# Antibody variants against a Collinsella ROK family protein

The target is a ROK family protein from an unclassified Collinsella, and the sequence shown may be one domain of it.

Target sequence: MHPEAGHILVTRDPRDTIGEHSACPFHDNCLDGLIAGPGVKRRWDGKSAGEMADDPEAMGLLAGYLAQALMTYILCYAPQKIVIGGGVADHTPIVPLARKKCAEMLNGYIVTPEMADIDNYIVNNSLEGKQGIMGCLALGAQALQ

Starting antibody Fv: VH: QVQLQESGPGLVKPSETLSLTCTVSGFPVTSYNLHWVRQAPGKGLEWLGVIKIGGQTRYNTPFTSRLTISVDTSKNQFSLKLSSVTAADTAVYYCARLVGEDGPHWGQGTLVTVSS VL: EIVLTQSPDFQSVTPKEKVTITCRASQSIVVQLHWYQQKPDQSPKLLIKHATQLESGIPSRFSGSGSGTDFTLTINSLEAEDAATYYCQQTYERPSTFGQGTKLEIK

This is the structural model for those sequences.
């Protein structure tokens, strides 16, 4: 897994209240800068993503950015599996939400065995916590912390 | 310790404004999304609305013209005003911090009766 | 607006039995479904969050399952103190909505 995968660019959601700049010192609109722990806390007055887990607008925002990144990884790398880790993914429903949004965004463009079994294709890192990177594209813990 | 407690008049006349205050302790009122939920006697739970971190509000559709939720940071309180009440607005009113990482916190509830 | 339909509306149950309560959503809510217990004159108490996650301090005889549109709350070996009304709630979209409730009584 390339350690810089969290810095791919995404389209900013106009509802995002984080302000002009993300928490990334280099990018206003990279995945990491918008949905990792620092960006989340900047957006929500120091609250973690888990503390916002009952807010559908907050969860939709984070899952939307993650879904954009997932679509990019699937189209560019065609991985056999995507494992998402980190505190944001572990303490919120964004992985299953992003799974659904990613499938909707792809809209049938890709027909693969992996996409047909999407719940086993895009998973949270709770499966062992330790990579065991099973021939998959992992979004390491730091990308979603 | 996190606590929320509703206060306000228990009896309101039809056509007047129902006004309730939730006093919050254990956290700043500006640091969480804070909700009002009500329950008519013998009925189920009904979500009324939320005031979010940052001050934005969202109201359940039937209440958008009648409901105002606001915050008073100096008193660590948030409030509900429901205008033009009828007997249908008789309910127990709860303030709440809903499902999140550290769990939900609900007030004890306060019964408001709308009657002449 | 997402409608949550619980089943049954009422059930008379014997202690030690396994009890299941279902909640069906009018559209997919993924895992954004929560279960509450409410006893008379008390505020609701969260049991299960995000369909399957047991809330801290809740006895392990309670469990939740499901995703999408069909969800189940299970009480494994009912105790007398579990007599209450149970509600499901979705937070997938606003307005947040609750099921109509399921009342459990002890036989």
């Amino acid at each position: 897994m390339h350690p810089e995968a969290g810095h791919i660019l995404v389209t900013r959601d106009p509802r995002d209240t984080i302000g002009e700049h993300s928490a990334c010192p280099f990018h206003d609109n990279c995945l990491d800068g918008l949905i990792a722990g620092p960006g989340v806390k900047r957006r929500w007055d120091g609250k973690s993503a888990g503390e916002m887990a009952d807010d559908p607008e907050a969860m939709g925002l984070l899952a939307g950015y993650l879904a954009q990144a997932l679509m990019t990884y699937i189209l560019c790398y065609a991985p056999q599996k995507i494992v998402i880790g980190g505190g944001v993914a572990d303490h919120t429903p964004i992985v299953p939400l992003a799974r659904k949004k990613c499938a909707e965004m792809l809209n049938g463009y890709i027909v693969t065995p992996e996409m047909a079994d999407i719940d086993n294709y895009i998973v949270n890192n709770s499966l062992e916590g330790k990579q065991g990177i099973m021939g998959c594209l992992a979004l390491g813990a730091q990308a979603l912390q | 310790q996190v606590q929320l407690q509703e206060s306000g008049p228990g009896l309101v006349k039809p056509s007047e404004t129902l006004s309730l205050t939730c006093t919050v302790s254990g956290f700043p009122v500006t640091s969480y999304n804070l909700h009002w939920v009500r329950q008519a006697p013998g009925k189920g739970l009904e979500w009324l609305g939320v005031i979010k971190i940052g001050g934005q509000t969202r109201y359940n559709t039937p209440f958008t013209s009648r409901l105002t939720i606001s915050v008073d940071t100096s008193k660590n309180q948030f409030s509900l005003k429901l205008s033009s009440v009828t007997a249908a607005d008789t309910a127990v009113y709860y303030c709440a911090r809903l499902v999140g990482e550290d769990g939900p916190h609900w007030g004890q509830g306060t019964l408001v009766t709308v009657s002449s | 607006e997402i409608v949550l339909t619980q089943s049954p509306d009422f059930q008379s149950v014997t202690p030690k039995e396994k009890v299941t309560i279902t909640c069906r959503a009018s559209q997919s809510i993924v895992v954004q479904l929560h279960w509450y217990q409410q006893k008379p004159d008390q505020s609701p108490k969260l049991l299960i969050k995000h369909a399957t996650q047991l809330e801290s301090g809740i006895p392990s005889r309670f469990s939740g399952s499901g995703s999408g549109t069909d969800f189940t709350l299970t009480i494994n070996s009912l105790e007398a103190e579990d007599a209450a009304t149970y509600y499901c709630q979705q937070t997938y979209e606003r307005p947040s909505t609750f099921g109509q409730g399921t009342k459990l009584e002890i036989k």

The site spans two stretches of helix and loop. One runs from W44 to M59 and includes the acidic E51, D54, D55 and E57. The other presents the nonpolar P93, P96 and L97, along with K100.

Antibody residues carry H: for the heavy chain or L: for the light chain, and target residues have no prefix. Numbering is sequential along each chain. All structures and changes in binding described here are computed, not measured.

## Round 1: T to V at position L:91

L:T91, in CDR-L3, only grazes D54 and P56. The predicted effect of valine is positive, and this variant becomes the running best.

L:V91 keeps a light contact with P56. In CDR-H3, H:V99 gains packing against E51 and A53, while H:E101 loses its hydrogen bonds to S48 and G50. Replacing a hydroxyl with a methyl may help indirectly, by altering how the loops settle.

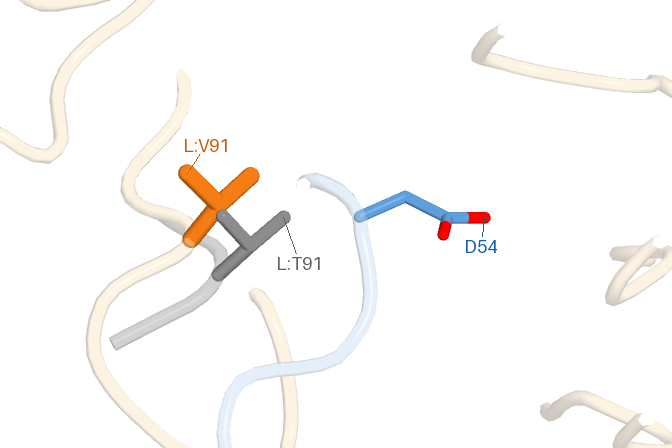
T to V at position L:91 beside D54, with the old side chain gray, the new one orange and the target blue. Throughout, dashed lines are the polar contacts of just the one model drawn; the description keeps to bonds found in a majority of the models.

## Round 2: V to L at position L:31

L:V31, in CDR-L1, rests against P96. The leucine variant is predicted to bind worse and is set aside. Leucine still meets P96, so its extra length may be awkward to accommodate while bringing no new partner.

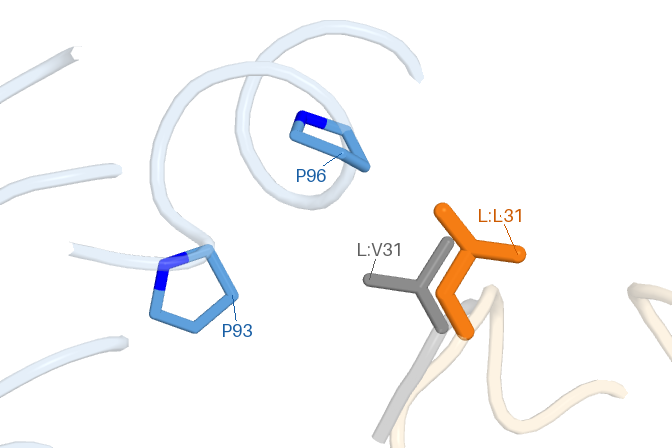
V to L at position L:31, with P93 and P96.

## Round 3: D to S at position H:102

In the running best, H:D102 of CDR-H3 has no lasting contact with the target. The change is predicted to be harmless, but offers no gain and is not kept. Serine finds no partner either, which suggests that this side chain contributes little.

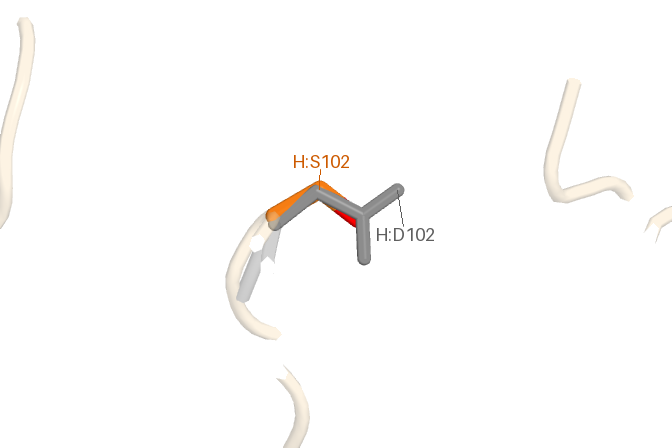
D to S at position H:102, with no target residue near enough to draw.

## Round 4: R to S at position H:58

H:R58, in CDR-H2, forms a salt bridge with E57. With serine the antibody is less likely to bind, by the model, so arginine stays.

Serine makes no stable target contact. The hydrogen bond from H:N33 to D55 also disappears, as does the packing of H:V99 against A53. A small residue here may leave the surrounding interface less well supported.

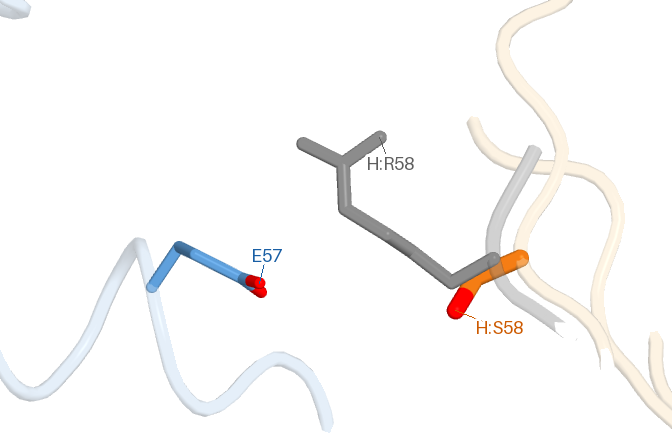
R to S at position H:58, with E57.

## Round 5: E to M at position L:93

L:E93, in CDR-L3, just brushes P56. The predicted effect is strongly negative, and the change is dropped. The variant cannot be placed reliably on the target, and the faint original contact does not explain so large a loss.

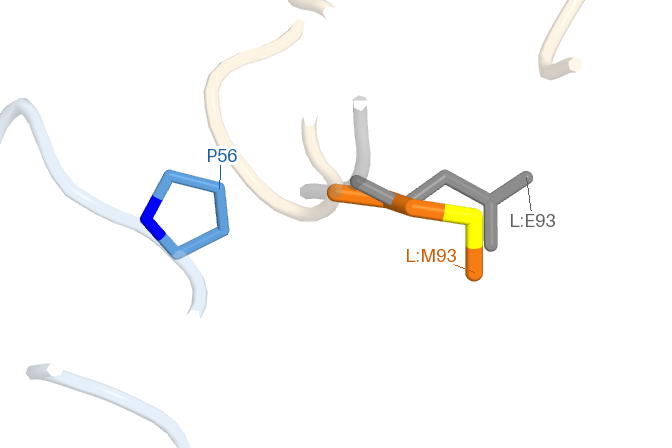
E to M at position L:93 beside P56, overlaid on the earlier design's pose.

## Round 6: V to Y at position L:31

Tyrosine replaces L:V31, which lies against P96. This variant is predicted to bind far worse, and valine remains. The ring still contacts P96. Together with the leucine result, this suggests that added bulk is increasingly costly here.

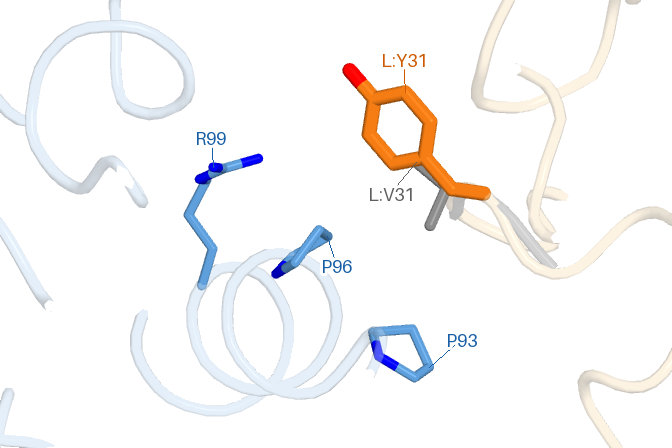
V to Y at position L:31, with P93, P96 and R99.

## Round 7: R to Y at position H:58

H:R58, the salt-bridge partner of E57, becomes tyrosine. The variant is predicted to bind about as well, and the running best is unchanged.

Tyrosine makes only a marginal contact with E57, so the salt bridge appears dispensable. Since the serine variant fares worse, size may matter more than charge at this position.

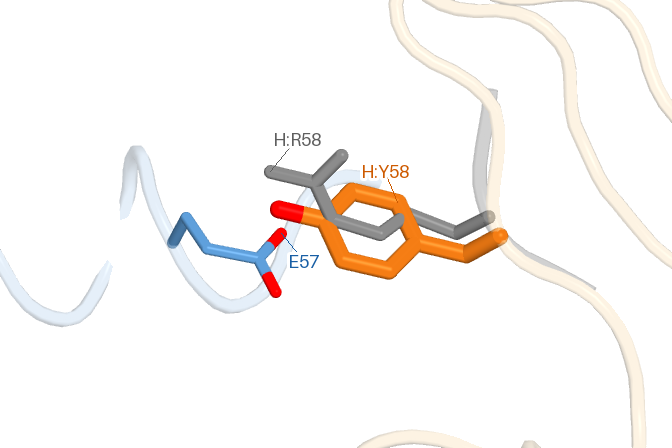
R to Y at position H:58, with E57.

## Round 8: L to K at position H:98

H:L98, in CDR-H3, makes a glancing contact with D54. Lysine is predicted to be harmful and is not carried forward.

H:K98 packs against D54 without forming a salt bridge, and L:H50 and L:V91 gain packing nearby. However, the hydrogen bonds from H:Y32 to E51 and from H:H35 to D54 are lost, which probably outweighs the gains.

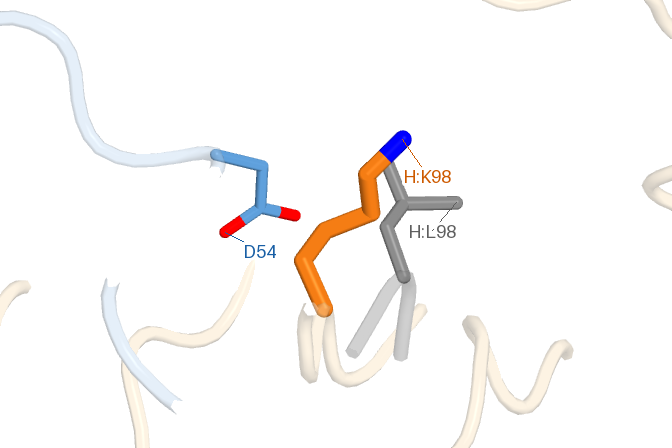
L to K at position H:98, with D54.

## Round 9: Q to N at position L:32

L:Q32, in CDR-L1, sits against P93 and L97. By the model, the asparagine variant is much less likely to bind, so glutamine is retained. No dependable bound arrangement emerges. Holding the amide closer to the backbone might disturb the loop, but there are no reliable contacts to confirm this.

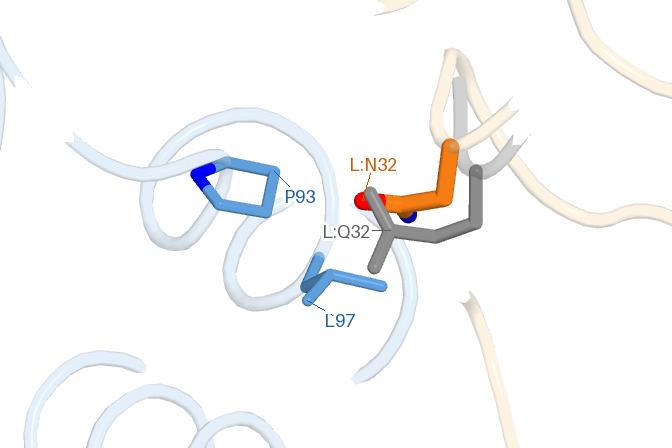
Q to N at position L:32 beside P93 and L97, overlaid on the earlier design's pose.

## Round 10: R to Y at position L:94

L:R94, in CDR-L3, forms salt bridges with D55 and E57 and leans on P56. Tyrosine is predicted to be helpful, and it joins L:V91 in the running best.

L:Y94 hydrogen-bonds to D55 and packs against P56 and E57. Elsewhere, L:V31 gains contact with P93, while H:Y32 loses packing against E51 and H:V99 against A53. The ring probably suits the proline surface better than a flexible arginine does, and the hydroxyl can preserve a polar link.

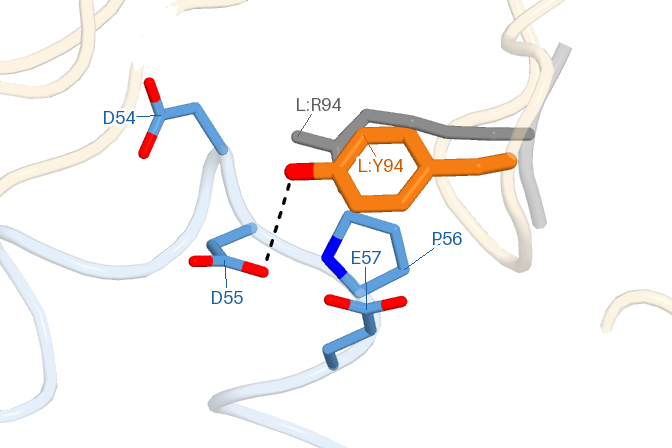
R to Y at position L:94, with D54, D55, P56 and E57.

## Round 11: S to L at position L:96

L:S96, in CDR-L3, has no consistent target partner. The predicted effect of leucine is neutral, and serine stays. Leucine reaches P56, but L:V31 loses its packing against P93, so gain and loss may cancel.

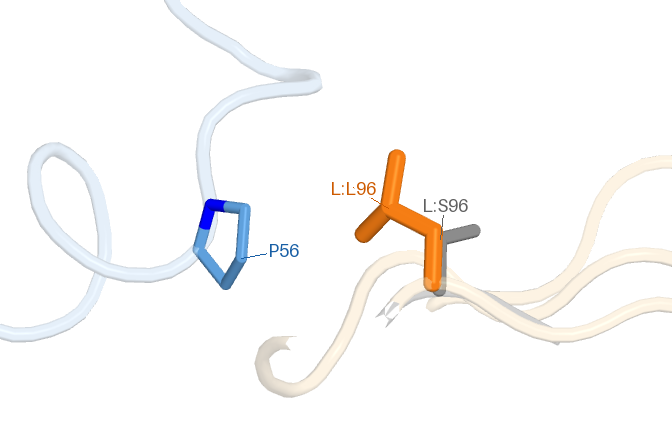
S to L at position L:96, with P56.

## Round 12: V to I at position L:91

L:V91 lightly touches P56. With isoleucine the antibody is predicted to bind no better and no worse, so valine is kept. L:I91 skims A53, D54 and P56, while H:E101 approaches the like-charged E51 and L:V31 no longer packs against P93. The extra carbon seems to fit without any net benefit.

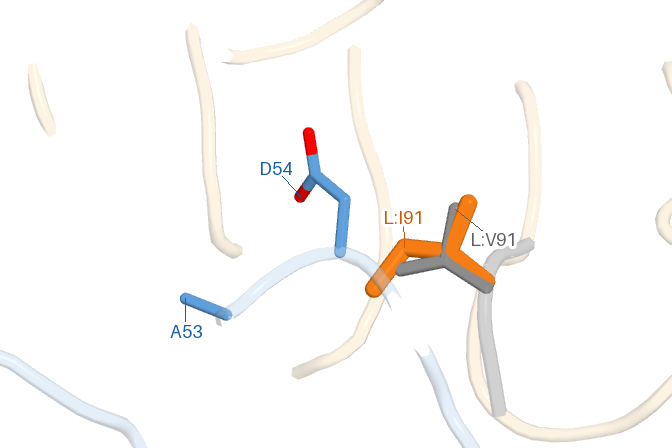
V to I at position L:91, with A53 and D54.

## Round 13: S to I at position L:28

L:S28, in CDR-L1, is in faint contact with K100. The variant is about as likely to bind, by the model, and is not adopted. Isoleucine packs against K100, and L:Y94 adds packing against D55. The K100 contact may be too peripheral to matter.

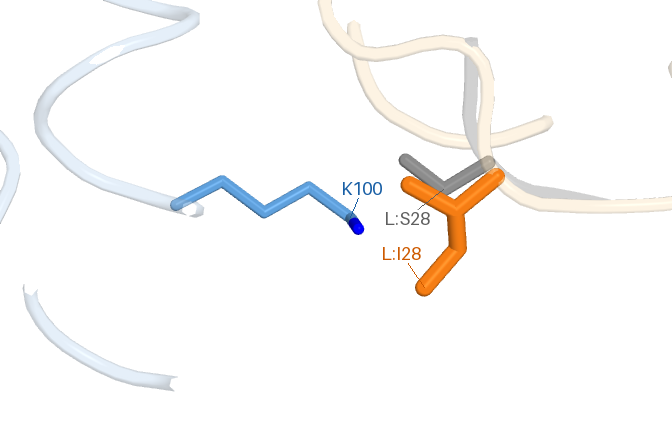
S to I at position L:28, with K100.

## Round 14: Q to A at position L:32

Alanine replaces L:Q32, which contacts P93 and L97. The change is predicted to be harmless but no improvement, leaving the running best as it is.

Alanine has no persistent target contact, so glutamine's packing appears optional. The asparagine penalty therefore probably reflects something particular to that residue, beyond its shorter reach.

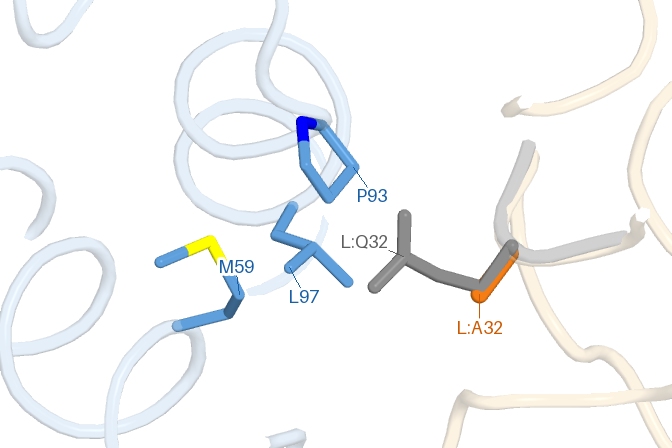
Q to A at position L:32, with M59, P93 and L97.

## Overall best: T to V at position L:91 and R to Y at position L:94

The best design carries the changes from rounds 1 and 10 and is predicted to bind far better than the start, with a confidently modelled interface.

Final sequence: VH: QVQLQESGPGLVKPSETLSLTCTVSGFPVTSYNLHWVRQAPGKGLEWLGVIKIGGQTRYNTPFTSRLTISVDTSKNQFSLKLSSVTAADTAVYYCARLVGEDGPHWGQGTLVTVSS VL: EIVLTQSPDFQSVTPKEKVTITCRASQSIVVQLHWYQQKPDQSPKLLIKHATQLESGIPSRFSGSGSGTDFTLTINSLEAEDAATYYCQQVYEYPSTFGQGTKLEIK

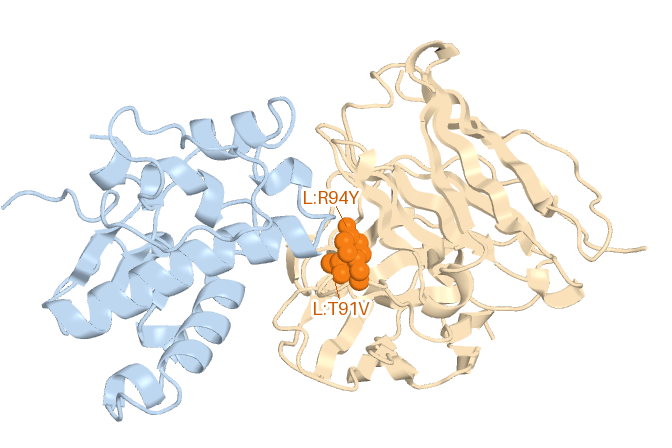
The final complex, with the target pale blue, the antibody pale orange and the side chains that differ from the start as orange spheres.

## What the predictions favor

On the acidic stretch, the best model uses polar partners: H:Y32 for E51, H:H35 for D54, H:N33 for D55, and H:K52 for D55 and E57. H:I53 and H:V99 add nonpolar packing. L:V30, L:V31, L:H50 and L:Y92 cover the patch from P93 to K100 with small aliphatic and aromatic side chains. Of these positions, only L:31 is tested by substitution.

The predictions favor tyrosine over arginine at L:94, valine or isoleucine over threonine at L:91, a compact valine at L:31, and a large residue such as arginine or tyrosine at H:58. They disfavor extra bulk at L:31, serine at H:58, lysine at H:98, asparagine at L:32 and methionine at L:93. Although much of the site is acidic, good fit and intact hydrogen bonds appear to count for more in predicted binding than additional positive charge.